Designing a nanobody against a bacterial NUDIX hydrolase

Target, a bacterial NUDIX hydrolase: MNASAGVLMYRRGEEGIEVLLVHPGGPFWRRKDDGAWSVPKGLIEPGEDPDVAARREFEEEIGTPAAGDLLRLGTVRQSGGKVVEAFALEGDADATGISGGGTVEVEWPRGSGRILSFPEVDRAAWLTLPQARVKMLASQRPFLDRLEAHLRA

Starting nanobody: QVQLVESGGGLVQAGGSLRLSCAASGFTGDNYLIGWYRQAPGKQRELVAAIYTDGTTLYADFVEGRFTISRGNAKNTVYLQMNSLSVEDTAVYYCATLYMPSPDDYKEYWGQGTQVTVSS

Predicted complex (target, then binder):
């Protein structure tokens, strides 16, 4: 089972809690906004602890180190069975001009040798929790509930 | 239950034109690429043309401007207008889609194909 880990960075803004999310690149998602955004995340390497992977992937995609104490938000299962673990981190980062991450390459059709290639992430944004509930992949929305619950405690 | 149904194939003389249609149903979203592929006997299936929901198109090099892919306004029909056909265009043409319900998850769907035969 392939698993990914990511950091849900949050901060306290004038209109409440904001979270930092990323938008997928490429022609499949370019004009899709609602339900398209996700935590910055990536594949956990063999032998790598999930919190270490989450920090590494956050820095690769956002360009800012994910330094500080992480709060475990647990896992979710995306469509297709992929597992994502997230960690909350209070912090700040410049979301403008994001060009981190790599490229996605998809062979289509299978066996053809034809490769579609596009950027993994095309932008990032700070979103209030209500905005994030609309924009975030449905499978990842439990992370918002879990963050909110922890912050109320 | 995504379904793709091709029509419009047939026999045509070299230099002639055909318009293929692909009727698609059963999609629950719009994060997909629909396109036309072809397979001649003994050859690998190859991309001909594709169109995304945002209207972006791509064409195989061998098309050389002769074919145009387009969507109907109802978004569940995709057309391939094929002009200046030559014998090398003889193949079974398939409507196919690549659907991405999430950024790292893919599903493929194919129609049954429609035969195009170009006679000299």
């Amino acid at each position: 089972m392939n698993a990914s880990a990511g950091v849900l960075m949050y901060r306290r803004g004038e209109e409440g809690i904001e979270v930092l999310l990323v938008h997928p690149g490429g022609p499949f998602w370019r004009r899709k906004d609602d339900g398209a955004w996700s935590v910055p995340k990536g594949l956990i390497e063999p032998g790598e602890d999930p919190d270490v992977a989450a920090r590494r992937e956050f820095e690769e995609e956002i360009g800012t180190p994910a330094a500080g104490d992480l709060l475990r938000l647990g896992t979710v299962r995306q469509s297709g069975g992929k597992v994502v673990e997230a960690f909350a981190l209070e912090g700040d980062a410049d979301a403008t001009g994001i060009s981190g991450g790599g490229t996605v390459e998809v062979e289509w059709p299978r066996g053809s040798g034809r490769i579609l290639s596009f950027p993994e992430v095309d932008r990032a944004a700070w979103l209030t929790l209500p905005q994030a509930r609309v924009k975030m992949l449905a499978s990842q929305r439990p992370f918002l509930d879990r963050l909110e619950a922890h912050l109320r405690a | 239950q995504v379904q793709l149904v091709e029509s419009g194939g047939g026999l045509v003389q070299a230099g002639g034109s055909l318009r293929l249609s692909c009727a698609a149903s059963g999609f629950t979203g719009d994060n997909y690429l629909i396109g036309w592929y072809r397979q001649a006997p003994g050859k690998q299936r190859e991309l001909v043309a594709a169109i995304y929901t945002d209207g972006t198109t791509l064409y195989a090099d061998f098309v050389e401007g002769r074919f145009t892919i387009s969507r109907g306004n109802a978004k569940n029909t995709v057309y391939l207008q094929m002009n200046s056909l030559s014998v090398e265009d003889t193949a079974v043409y398939y409507c196919a889609t690549l659907y991405m319900p999430s950024p790292d998850d893919y599903k493929e769907y194919w129609g049954q194909g429609t035969q195009v035969t170009v006679s000299s």

The site combines exposed hydrophobic side chains (target F28, W29, V106 and W108) with basic ones (target K41, K82 and R110). At the start, the binder's L33, Y52, L98 and M100 gather around target F28, while framework Y37 lies against target W108. In CDR3, D104 pairs with the target lysines and E108 with target R110.

Numbering is sequential along each chain and follows no antibody scheme. All structures and effects on binding here are computational predictions, and none is a measurement.

Trial 1 makes the CDR3 replacements P103W and E108W, and ranks lower than the start. Binder P103 had nestled against target P24, W29 and L137, while E108 formed a salt bridge with target R110. The variant cannot be placed reliably. Crowding at the proline's site and the lost charge are both plausible causes.

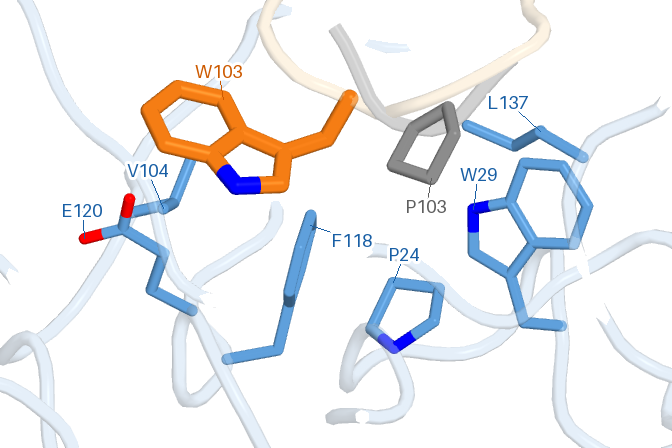
P103W with target P24, W29 and L137, showing the old side chain in gray, the new one in orange and target residues in blue. Dashes in these pictures mark polar contacts in a single prediction; the text counts only contacts that most of the models share.

Trial 2, S102N in CDR3, leaves predicted affinity about the same. The serine only grazes target W29, Q78 and S79, whereas the longer asparagine hydrogen-bonds to S79. The new bond may simply replace one to water. The start remains the working design.

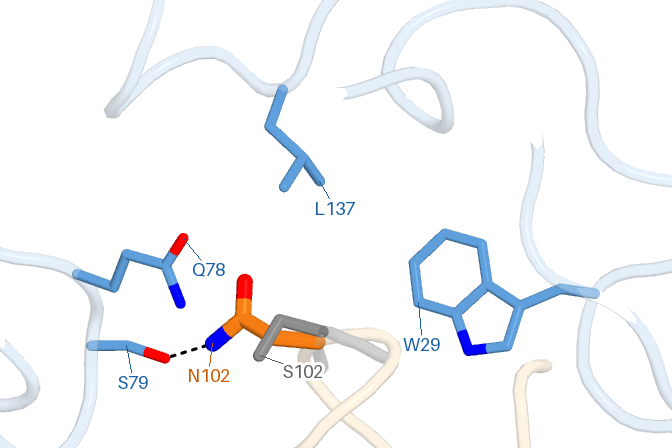
S102N with target W29, Q78 and S79.

Trial 3 combines N31E, D105H and E108K, and the model finds it less likely to bind. Binder N31 had rested on target W29, and D105 had skimmed target S79 and G80. No dependable pose emerges. Putting lysine where an acid paired with target R110 probably causes repulsion, although the other replacements could contribute.

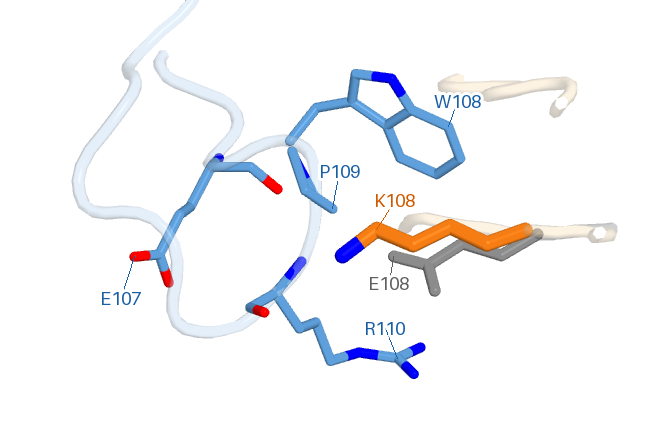
E108K laid onto the earlier design's pose, with target W108, P109 and R110.

In trial 4, D54E in CDR2 ranks about level and is not kept. The aspartate forms a salt bridge with target R30 and leans on R31; the glutamate only brushes them. Losing that pairing at no clear cost suggests it contributes little.

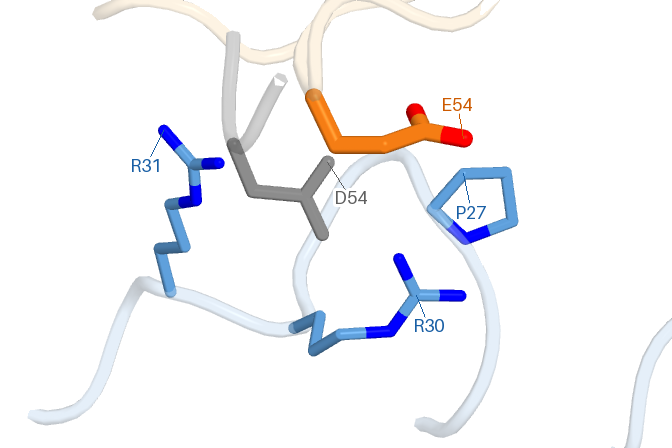
D54E with target P27, R30 and R31.

Trial 5 tries Y106P in CDR3, with essentially no change in rank. Proline gives up most of the tyrosine's contact with target V106, and binder T56 loses its hydrogen bond to target R30. Neither interaction seems decisive in this pose, and the working design retains tyrosine.

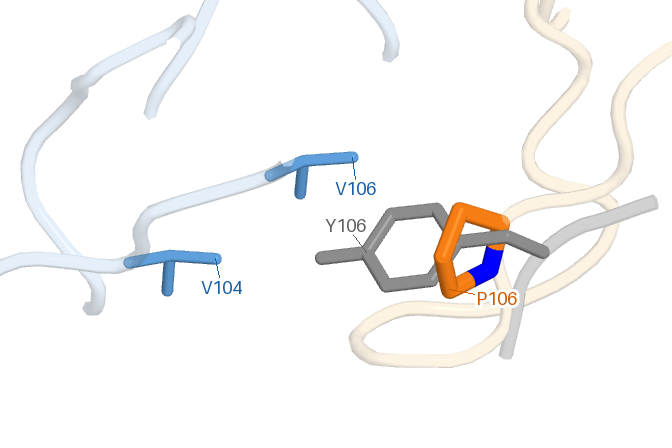
Y106P with target V104 and V106.

With A96W, P101H and D104Q in trial 6, predicted affinity decreases. In CDR3, A96 had sat against target W108, P101 had lightly touched target W29 and S79, and D104 had bridged target K41 and K82. The model finds no convincing pose. A neutral amide cannot keep those salt bridges, and tryptophan may not fit an alanine's space, but the effects cannot be separated.

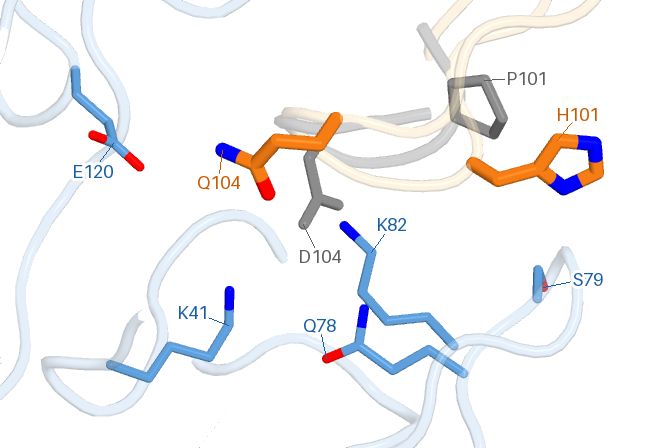
D104Q and P101H with target K41, Q78, S79 and K82.

Trial 7 pairs D105E with E108D and ranks higher, becoming the working design. Where binder D105 made only glancing contact, E105 hydrogen-bonds to target Q78 and the backbone of G80, G81 and K82. Its extra methylene apparently brings the carboxylate within reach of this glycine-rich stretch. The shorter binder D108 lets go of target W108 but keeps the salt bridge to R110.

The pose also shifts. Binder Y37 trades its packing against target W108 and P109 for a hydrogen bond to the R110 backbone, and binder Y52 bonds to the backbone of target W108. The gain belongs to the two replacements together.

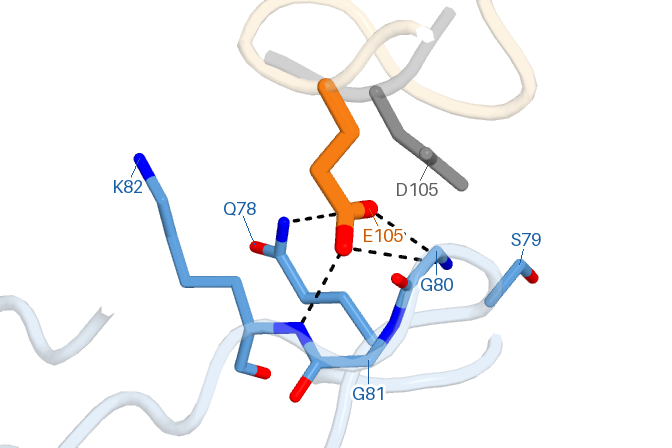
D105E with target Q78, G80, G81 and K82.

Trial 8 introduces I34L, M100F and K107H, and predicted affinity increases, so all three carry forward. Binder F100 keeps the methionine's contacts with target F28 and F118, though a backbone hydrogen bond to W29 goes; a ring may suit these aromatic neighbours better. Binder H107 hydrogen-bonds to the backbone of target G80, where lysine merely rested, and binder P101 now meets that glycine too. Binder position 34 hardly reaches target W108 either way. No single replacement can claim the credit.

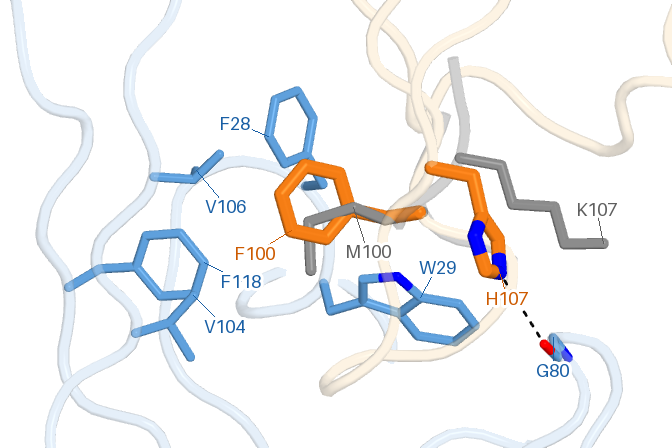
M100F and K107H with target F28, W29, G80 and F118.

Trial 9, D30G in CDR1, ranks lower. In the working design the aspartate forms a salt bridge with target K32, which glycine cannot make. Binder F100 also loses target F118, and a new bond from binder N31 to the backbone of target F28 evidently does not compensate. The missing charge or a floppier loop could be responsible.

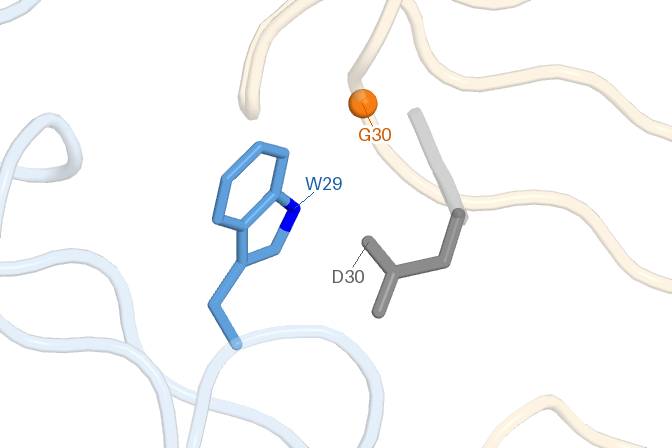
D30G near target W29, with the old binder laid onto the new pose.

G35V, P103Y and D104Q, in trial 10, make the design far less likely to bind, by the model, and leave it without a trustworthy pose. Binder G35 had been just touching target W108, and P103 occupied the patch of target P24, W29 and L137, so added bulk may crowd either spot. D104Q again removes the charge facing target K41 and K82. Any of the three could be at fault.

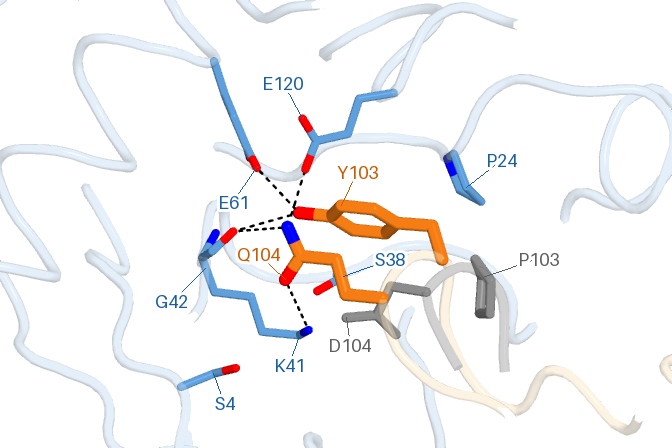
P103Y and D104Q with target P24, K41 and E120.

Trial 11 makes only N31I, in CDR1, and it ranks higher and is kept. The asparagine had by now been lying against target F28, yet isoleucine makes no consistent contact. Binder Y32 takes up contact with target F28, binder T53 loses it, and binder H107 loses its bond to target G80. These contacts do not clearly explain the gain; an effect on loop shape is possible.

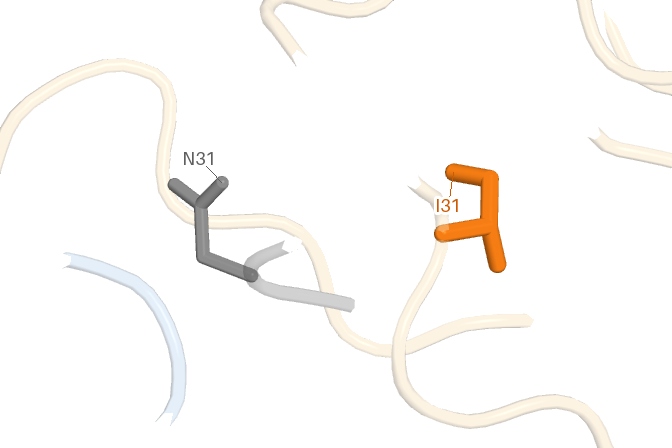
N31I with the old binder laid onto the new pose and no target residue near enough to draw.

Trial 12, L33N with D108E, is about as likely to bind as the working design, by the model, and is not adopted. Binder L33 touches target F28 and W108, while asparagine keeps only W108. Glutamate preserves the salt bridge to target R110, and binder Y37 and W110 close in on that arginine, while binder S102 loses a bond to target Q78. Gains and losses may cancel.

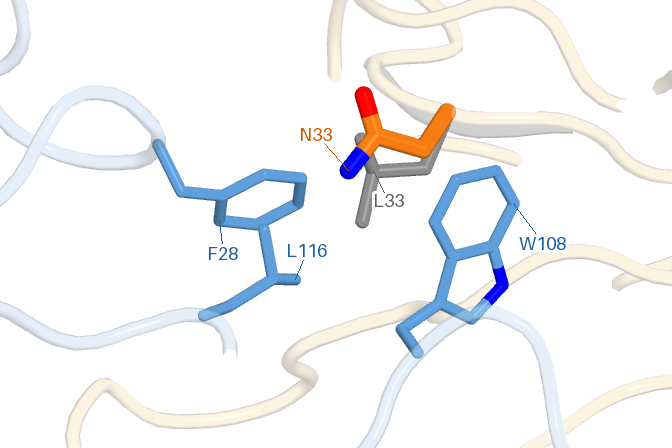
L33N with target F28, W108 and L116.

In trial 13, L58T and D104E sharply decrease predicted affinity. In CDR2, L58 had lain against target P109 and R114, while binder D104 held target K41, Q78 and K82 through salt bridges and hydrogen bonds. The variant has no reliable placement despite retaining the charge. Glutamate may be too long for that network, or the smaller threonine may give up important packing.

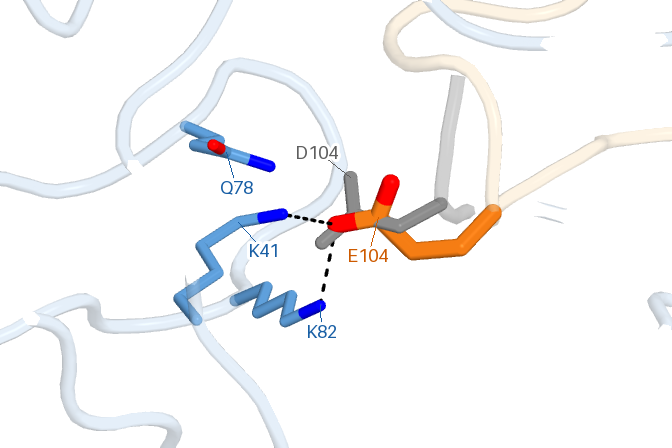
D104E with target K41, Q78 and K82.

Trial 14 puts G29Y into CDR1, and the model rates it more likely to bind, making it the working design. Glycine scarcely reached target K32, whereas tyrosine settles against target F28 and W29. Covering these exposed rings probably explains the gain, which comes even though binder S102 loses its hydrogen bond to target Q78.

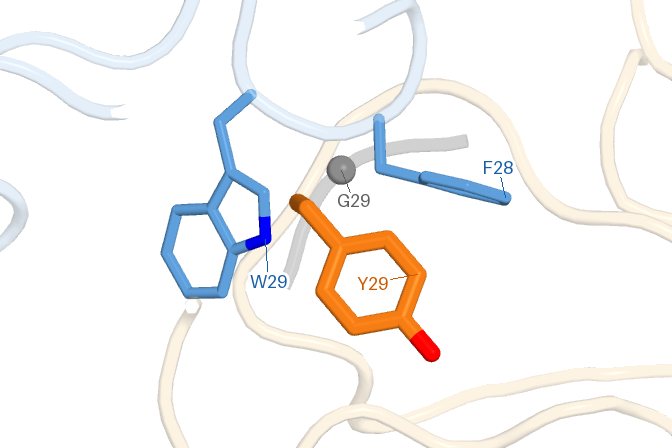
G29Y with target F28 and W29, the old binder laid onto the new pose.

Trial 15 changes CDR1 with T28W, L33F and L34D, and ranks far lower. Binder T28 had grazed target W29 and K32, and tryptophan finds no lasting partner. Binder L33 had fitted among target F28, W108 and L116, but phenylalanine only skims W108, and binder Y29 loses target F28. Binder D34, unlike the leucine, hydrogen-bonds to target W108 and the R110 backbone. The new bonds seem insufficient to offset lost packing, and a charge at this usually inward-facing position may disturb the fold.

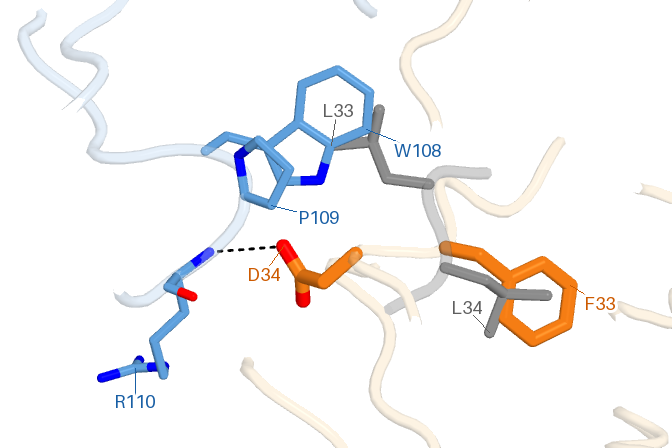
L33F and L34D with target W108, P109 and R110, the old binder laid onto the new pose.

The best design comes from trial 14 and ranks far higher than the start. It carries G29Y, N31I, I34L, M100F, D105E, K107H and E108D.

Final sequence: QVQLVESGGGLVQAGGSLRLSCAASGFTYDIYLLGWYRQAPGKQRELVAAIYTDGTTLYADFVEGRFTISRGNAKNTVYLQMNSLSVEDTAVYYCATLYFPSPDEYHDYWGQGTQVTVSS

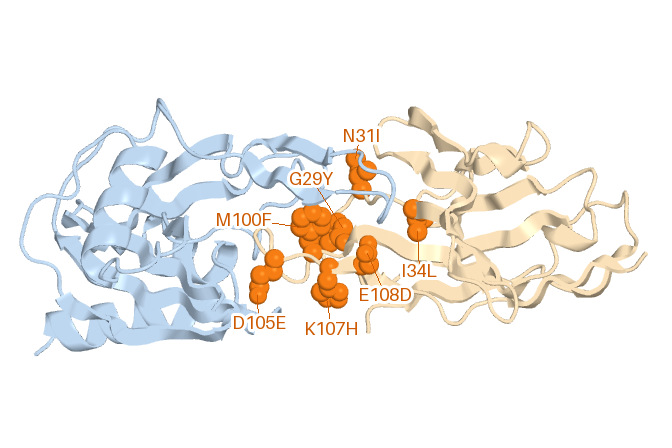
The final complex, with the target pale blue, the binder pale orange and side chains that differ from the start as orange spheres.

Against this target, the predictions favor hydrophobic cover for the exposed aromatic residues. Binder Y29 and F100 bring rings to target F28, binder L33 spans target F28 and W108, and binder A50, Y52 and L98 surround that tryptophan. Compact binder P103 sits by target W29, and binder L58 by target P109.

They also favor well-placed CDR3 acids: aspartate at 104 for target K41 and K82, glutamate at 105 for the target backbone from G80 to K82, and apparently either acid at 108 for target R110.

The predictions argue against glycine at binder position 30. Bulky rings at binder 33, 96 or 103, aspartate at 34, replacing D104 and removing the acid at 108 also look best avoided, although each was tried only alongside other replacements. An added hydrogen bond does not by itself promise higher predicted affinity, particularly when hydrophobic packing is lost with it.